The starting design was an 84-residue minibinder that laid a β-sheet against its target, an ADP-ribose pyrophosphatase from Methanomicrobia. Every structure and every verdict on binding here came from computational prediction, not measurement.

Target sequence: MNINGENSIQSAYGRRRGTAIINTEKGIIVVAERNSKFLLPGGGTRPHEMQIESAIREVKEELGVYPVEVKFLFRYMAAKVFFMKVVGTPIPHNEISRIGYYNPSCNLEVSNNTKKILDIYYGSYMAP

Starting binder: MKKVRLKIERVKTENGEVWELEATVEEGEKKVEVEAHLVNLSGDGEFALSITPPKSEPKSFKVKKKKVKKLLKKLKKLIKKLEK

Folding the sequences together gives this model.
Amino acid sequence: MNINGENSIQSAYGRRRGTAIINTEKGIIVVAERNSKFLLPGGGTRPHEMQIESAIREVKEELGVYPVEVKFLFRYMAAKVFFMKVVGTPIPHNEISRIGYYNPSCNLEVSNNTKKILDIYYGSYMAP
Amino acid sequence: MKKVRLKIERVKTENGEVWELEATVEEGEKKVEVEAHLVNLSGDGEFALSITPPKSEPKSFKVKKKKVKKLLKKLKKLIKKLEK
């Protein structure tokens, strides 16, 4: 819970997080560090940064792409999940060594929390 | 009896200008939260307003920068009327 109960890093995953769903023709972009399970792009907020801003920043930093449309979808634990459209070709940057494209039939290993976020997205926001 | 709350936060950085609005409407045991964002990533004269109802796709609208403060005033008045 909260000792100081604010913007702190005490939240789930250690800090408040902005997380991006970037849906392309190949699938939803997921990223991984070397030898790690795939995650959705994103990261914790900096001081005085909103989660929408951390999501935008992390997408630029991790993938080298530029968000042109950003919309809030839902909260998951301490994370806010944003739908994004981007311009540019995704290329792994910084600590990211692999990019994957997720769909419900793929065999990519995603983290538990990423899987739950994606299940919510497909269950609530992807009409059949 | 309805209880309505509106929280507004604004941040401007080199990555863009963002307003975050969160409206909560409570009536009895029912609680509805609506989150909206005004986003200007390009620095031009327009914001994209995105309104996200619970479990629904966000709706987007273009809003001219000069109209943002007026829009926020109208929203505050509407929220107060809903409380009645």
């Amino acid at each position: 819970m909260n000792i100081n109960g604010e913007n702190s890093i005490q939240s789930a995953y250690g800090r408040r997080r902005g997380t991006a769903i970037i849906n392309t023709e190949k699938g939803i972009i997921v990223v991984a560090e070397r030898n790690s399970k795939f995650l959705l792009p994103g990261g914790g907020t900096r001081p005085h940064e909103m989660q929408i801003e951390s999501a935008i920043r992390e997408v630029k930093e991790e993938l080298g792409v530029y968000p042109v449309e950003v919309k809030f979808l839902f909260r998951y634990m301490a994370a806010k999940v944003f739908f994004m459209k981007v311009v540019g070709t995704p290329i792994p940057h910084n600590e990211i060594s692999r990019i994957g494209y997720y769909n419900p039939s793929c065999n990519l290993e995603v983290s538990n929390n990423t899987k739950k976020i994606l299940d919510i997205y497909y269950g609530s926001y992807m009409a059949p | 009896m309805k209880k309505v709350r509106l929280k507004i936060e604004r941040v401007k950085t080199e990555n863009g200008e963002v307003w975050e609005l969160e409206a909560t409407v409570e009536e009895g045991e029912k609680k509805v939260e609506v989150e909206a964002h005004l986003v200007n990533l390009s620095g031009d004269g327009e914001f994209a307003l995105s309104i996200t109802p619970p479990k629904s796709e966000p709706k987007s609208f273009k809003v001219k920068k000069k109209k943002v403060k007026k829009l926020l005033k109208k929203l505050k008045k509407l929220i107060k009327k809903l409380e009645k």

The binder's Val11, Val18 and His37 covered a hydrophobic patch formed by target Met50, Ile52 and Phe72. Beside them, binder Glu20, Glu22, Glu33 and Glu35 made salt bridges to target Arg75 and Lys80. Each mutant was made from, and compared with, the best design so far, called the parent.

The first mutant, Leu41Lys + Pro58Thr, altered two binder loops: Leu41 had rested on target Pro67, and Pro58 on target Lys71 and Leu73. It was predicted to impair binding severely. No reliable complex emerged, so lost hydrophobic packing was only a plausible cause.

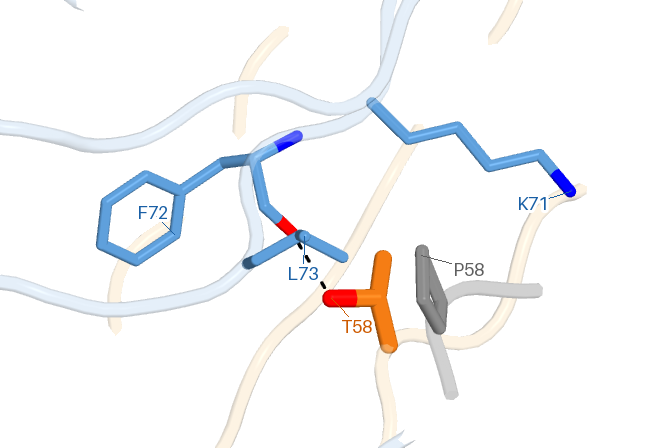
Binder Pro58Thr near target Lys71, Phe72 and Leu73, with the old side chain gray, the new one orange and target residues blue. The close-ups each come from a single predicted structure, whose polar contacts are dashed; the text follows the consensus of the predictions, so the two can differ.

Asn15Phe + Ser60Lys replaced two hydrogen-bonding residues, which had reached the target's Lys60 and Lys71 respectively. Predicted binding was greatly impaired, and the binder could not be placed with confidence. Losing those bonds, or bringing a lysine near target Lys71, may have been responsible.

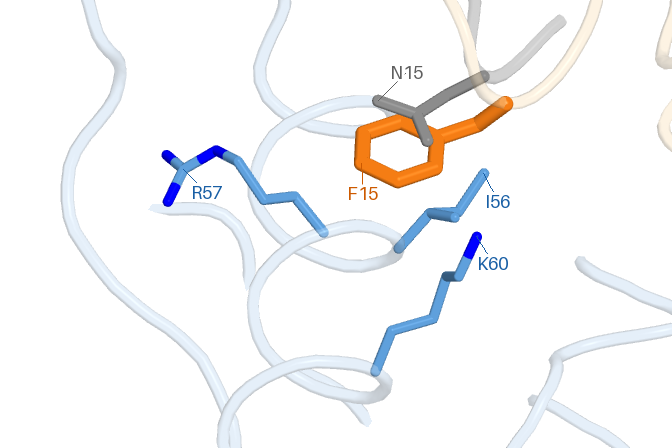
Binder Asn15Phe beside target Ile56, Arg57 and Lys60.

In Glu35Arg + Glu57Asp, the old Glu35 had lain against target Phe72 and paired with Arg75 and Lys80, while Glu57 only grazed target Tyr125. The pair was predicted to impair binding sharply and gave no dependable pose. An arginine facing two positive target residues was the likelier culprit.

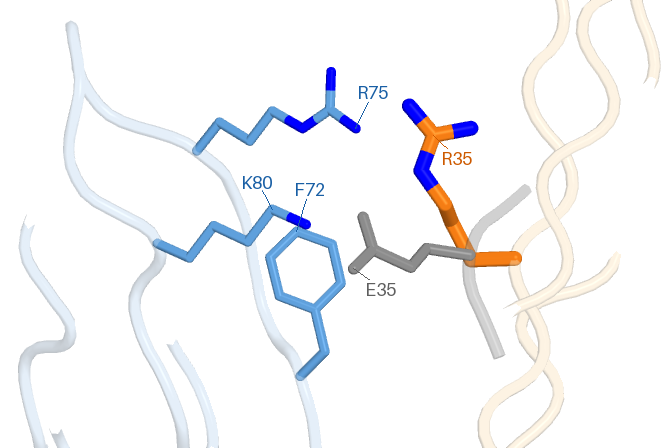
Binder Glu35Arg, overlaid on the parent's pose, with target Phe72, Arg75 and Lys80.

Leu41Pro + Pro58Thr returned to the loop residues touching target Pro67, Lys71 and Leu73. A large impairment of binding was predicted, with the pose unresolved. Proline may have distorted the loop, but this mutant shared Pro58Thr with the first, so the two positions could not be separated.

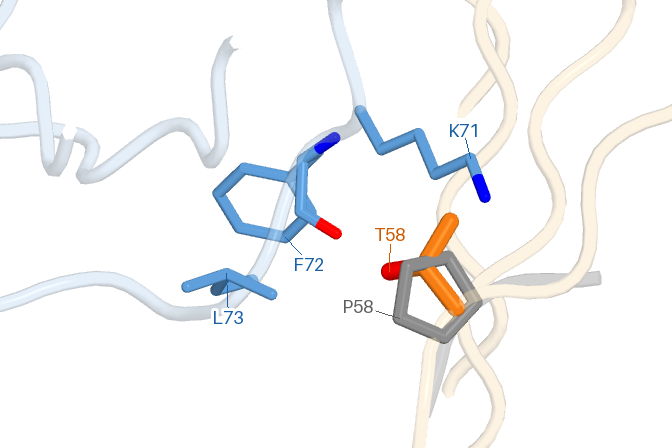
Binder Pro58Thr, overlaid on the parent's pose, with target Lys71, Phe72 and Leu73.

Glu9Gln + Glu29Lys changed a strand residue touching target Met50 and a loop residue with no lasting target contact. This mutant was predicted to improve binding and became the parent. Gln9 still touched Met50 and Lys29 found no partner, so the contacts did not explain the gain.

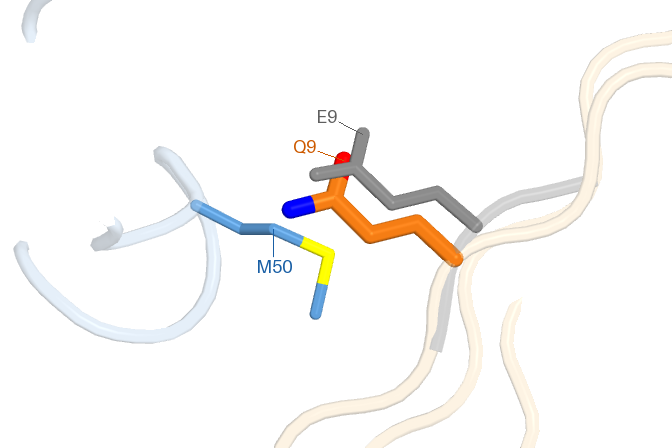
Binder Glu9Gln next to target Met50.

Val18Ile + Glu35Asp enlarged the residue lying on target Met50 and Ile52, and shortened the acid beside target Phe72, Arg75 and Lys80. Predicted binding improved, and both changes were kept. Ile18 leaned on Ile52, and Asp35 retained both salt bridges. Elsewhere, binder His37 reached target Phe82, binder Ser50 took over the hydrogen bond to Phe72's backbone, and binder Thr52 shifted to Leu73's. Binder Asn15 and Pro58 lost target Lys60 and Lys71 respectively. The sheet may have settled into a closer fit.

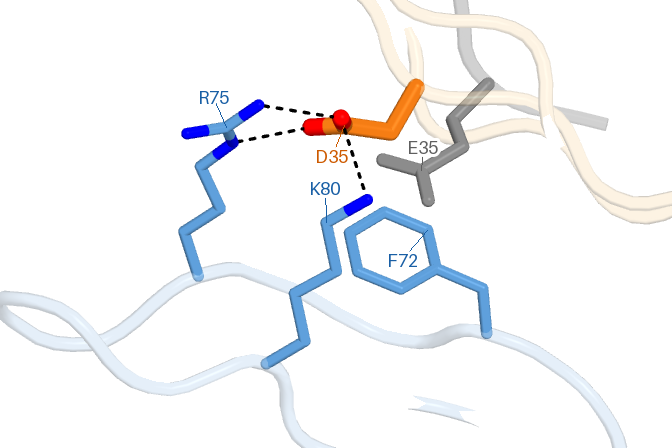
Binder Glu35Asp among target Phe72, Arg75 and Lys80.

Glu22Lys + Asp35Asn replaced two acids that each paired with target Arg75 and Lys80 in the parent. Together they were predicted to impair binding heavily, leaving no trustworthy pose. Reversing one charge and removing another probably undid much of the attraction to this basic patch.

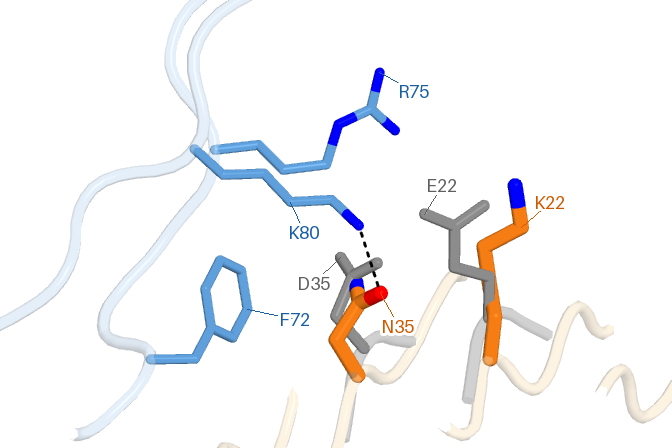
Binder Asp35Asn and Glu22Lys with target Phe72, Arg75 and Lys80.

Next came Gln9Glu + Thr52Lys. Gln9 had touched target Met50, while Thr52 sat on target Phe72 and hydrogen-bonded to Leu73's backbone. The mutant was predicted to impair binding. Both positions kept their packing and binder Ile18 regained Met50, but Lys52 lacked the hydrogen bond. That loss or the restored charge at position 9 could have mattered.

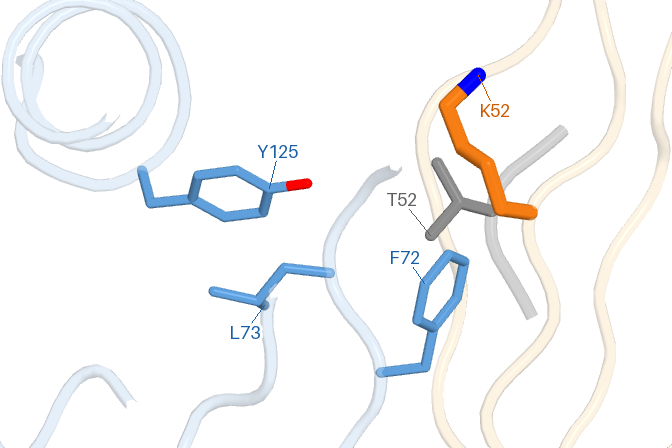
Binder Thr52Lys near target Phe72, Leu73 and Tyr125.

Glu20Leu + Pro58Leu removed an acid that lay on target Met50 and paired with Lys80, along with a proline then touching target Leu73 and Tyr125. Binding was predicted to be badly impaired, and no credible complex formed. Leucine cannot make a salt bridge, which offered one likely reason.

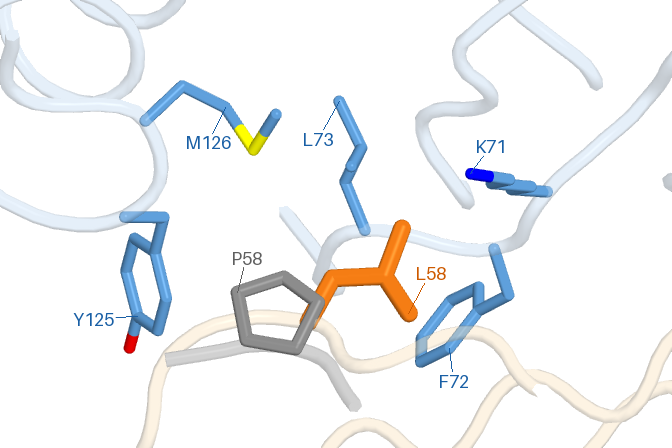
Binder Pro58Leu, overlaid on the parent's pose, with target Lys71, Leu73, Tyr125 and their neighbors.

Glu22Gln + Thr52Ile altered a partner of target Arg75 and Lys80, and the threonine contacting target Phe72 and Leu73. The prediction was a steep impairment of binding. Gln22 made no stable contact, Ile52 lay against target Phe72, Leu73 and Phe74 without a hydrogen bond, and binder Ser50 left target Lys71. Extra hydrophobic contact apparently could not replace the polar interactions.

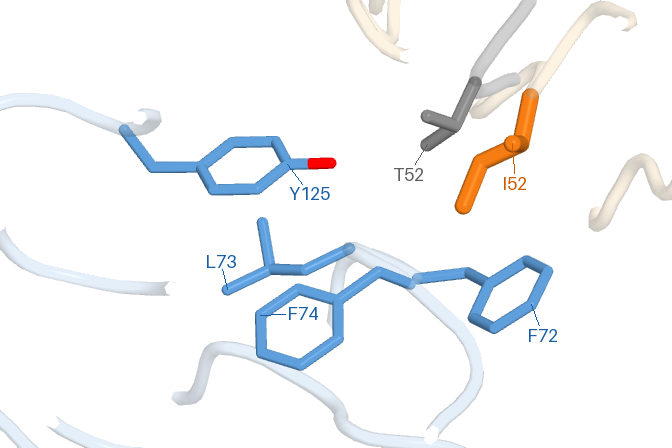
Binder Thr52Ile with target Phe72, Leu73, Phe74 and Tyr125.

In Leu41Asn + Ser60Asn, the leucine had covered target Pro67 and Val68, and the serine had touched target Lys71. These changes were predicted to impair binding greatly. Asn60 stayed on Lys71, while Asn41 traded its packing for a hydrogen bond to Pro67's backbone, and binder Asn15 gained one to target Tyr66. The new bonds seemed a poor exchange for leucine's nonpolar surface.

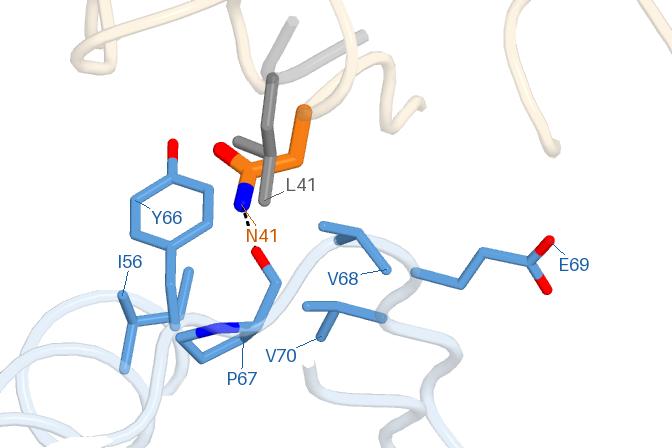
Binder Leu41Asn near target Tyr66, Pro67, Val68 and their neighbors.

His37Tyr + Ala48Thr changed the ring nestled among target Ile52, Phe72 and Phe82, and an alanine with no consistent contact. The pair was predicted to improve binding and was carried forward. Tyr37 kept all three neighbors and hydrogen-bonded to target Lys80, while Thr48 reached target Lys71. Binder Lys62 gained a salt bridge to target Glu69, although binder Glu22 let go of target Arg75, and binder Pro58 of target Tyr125. Either new side chain could have supplied the benefit.

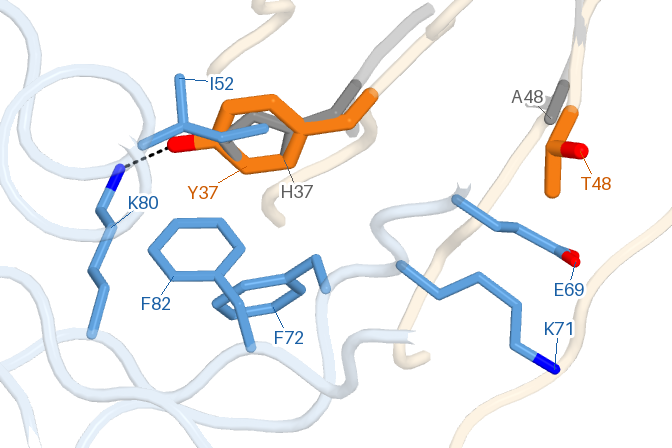
Binder His37Tyr and Ala48Thr with target Ile52, Glu69, Lys71, Phe72, Lys80 and Phe82.

Ile18Val + Asp35Gly trimmed the residue on target Met50 and Ile52 and deleted the side chain contacting target Phe72, Arg75 and Lys80. Predicted binding was severely impaired, with no convincing pose. Glycine offers no charge and tends to destabilize strands, and both effects may have contributed.

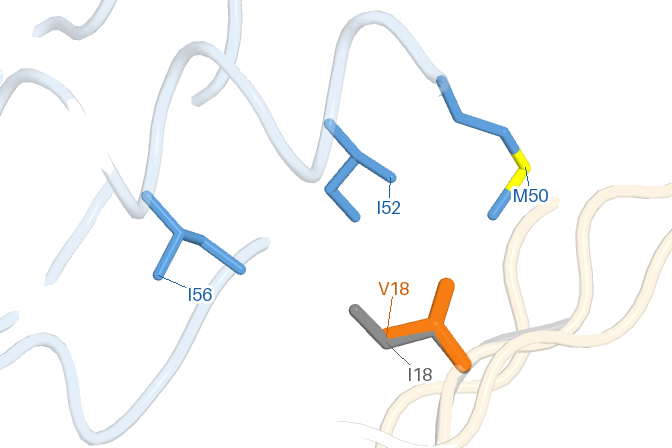
Binder Ile18Val beside target Met50, Ile52 and Ile56.

Thr52Gly + Glu57Met replaced the threonine on target Phe72 and Leu73, and a loop acid with no steady partner. Predicted binding was essentially unchanged, so the parent stayed. Gly52 hardly reached the target, and the binder's Ser50 packing on Phe72 and Lys62 salt bridge disappeared. However, Met57 spread across target Leu73, Phe83, Tyr121 and Tyr125, and binder Pro54 engaged Leu73 and Tyr125. Gains and losses may have canceled.

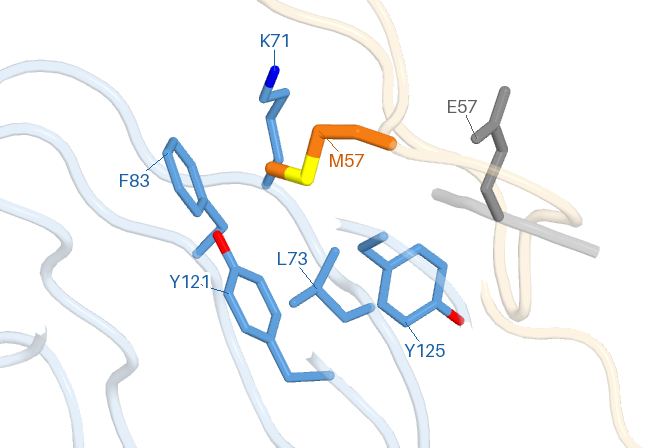
Binder Glu57Met, with the parent overlaid on the new pose, near target Leu73, Phe83, Tyr121 and Tyr125.

Ser42Thr + Pro58Val involved a loop serine without regular contact and the proline on target Leu73. It was predicted to leave binding about the same and was not kept. Thr42 met target Val68, Val58 touched target Leu73 and Tyr125, and binder Leu41 reached target Ile56, while binder Ser50 lost its packing on target Phe72. Proline therefore seemed dispensable at position 58, at least in this pairing.

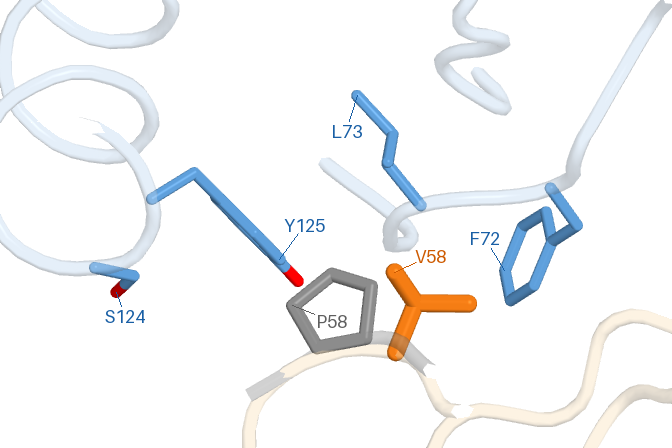
Binder Pro58Val near target Phe72, Leu73, Ser124 and Tyr125.

Glu20Arg + Tyr37Phe changed two partners of target Lys80, one a salt bridge and the other a hydrogen bond. This was predicted to impair binding. Both new residues kept their hydrophobic contacts, but Phe37 lacked the hydroxyl, Arg20 put a positive charge near Lys80, and binder Glu22 lost its bridge there too. Depriving that lysine of partners was the probable cost.

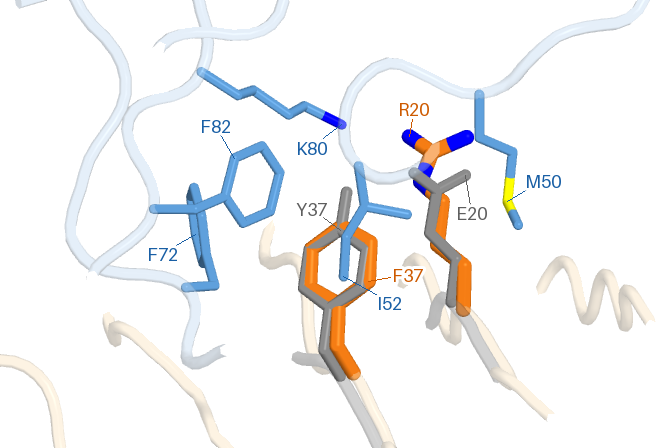
Binder Tyr37Phe and Glu20Arg with target Met50, Ile52, Phe72, Lys80 and Phe82.

In Ile18Val + Ser60Thr, the isoleucine had covered target Met50 and Ile52, while the serine only brushed target Lys71. The prediction showed impaired binding. Thr60 settled against Lys71, but Val18 reached only Ile52, and binder Ser50 stopped packing against target Phe72. The smaller side chain may have covered the hydrophobic patch less well.

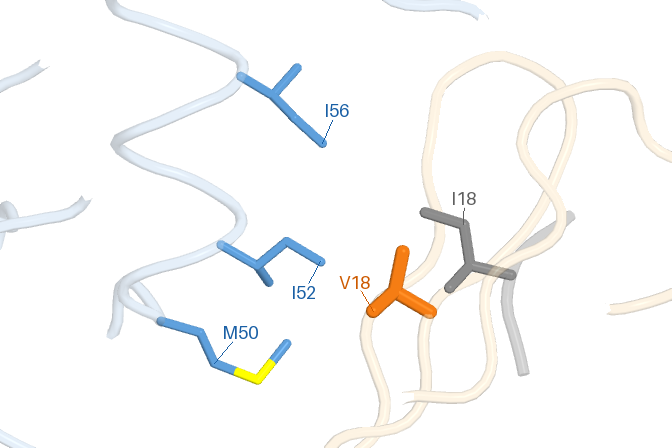
Binder Ile18Val with target Met50, Ile52 and Ile56.

Glu20Leu + Leu41Asp replaced the acid contacting target Met50 and Lys80, and the leucine on target Pro67 and Val68. The mutant was predicted to impair binding drastically and could not be reliably placed. Each change plausibly mismatched its surroundings, removing a charge beside a lysine or adding one against nonpolar residues.

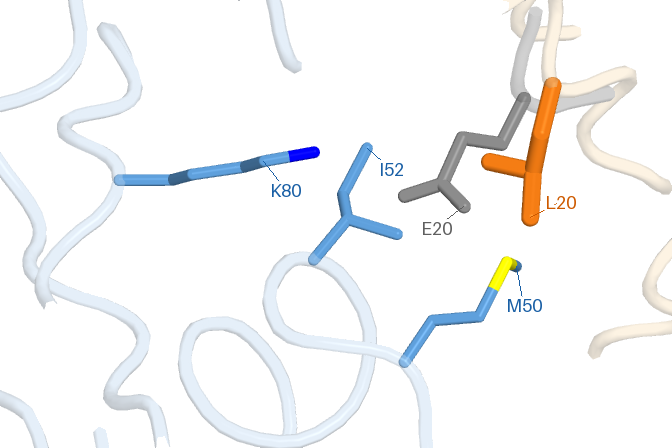
Binder Glu20Leu, overlaid on the parent's pose, with target Met50, Ile52 and Lys80.

The best design overall carried Glu9Gln + Val18Ile + Glu29Lys + Glu35Asp + His37Tyr + Ala48Thr. These changes were predicted to improve binding greatly over the start, and the interface was modeled with confidence.

Final binder: MKKVRLKIQRVKTENGEIWELEATVEEGKKKVEVDAYLVNLSGDGEFTLSITPPKSEPKSFKVKKKKVKKLLKKLKKLIKKLEK

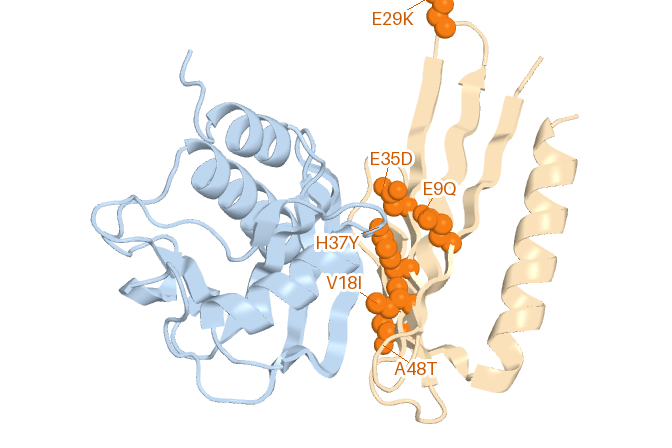
The final complex, with the target pale blue, the binder pale orange and side chains that differ from the start as orange spheres.

For this target, the predictions favored acids at binder positions 20, 22 and 35 facing target Arg75 and Lys80, alongside the untested binder Glu33. They also favored hydrophobic cover: isoleucine at 18 on target Met50 and Ile52, leucine at 41 on target Pro67 and Val68, and tyrosine at 37, whose ring met target Ile52, Phe72 and Phe82 while its hydroxyl reached Lys80. Small hydroxyl-bearing binder residues at 48, 50 and 52 lined the target strand from Lys71 to Leu73, the last two bonding to its backbone.

The predictions argued most clearly against neutralizing or reversing the acids at 20, 22 and 35, or replacing binder Leu41 with a polar residue or proline. Every such mutant had impaired predicted binding, although changes always came in pairs, so these preferences rested on recurring patterns rather than isolated effects.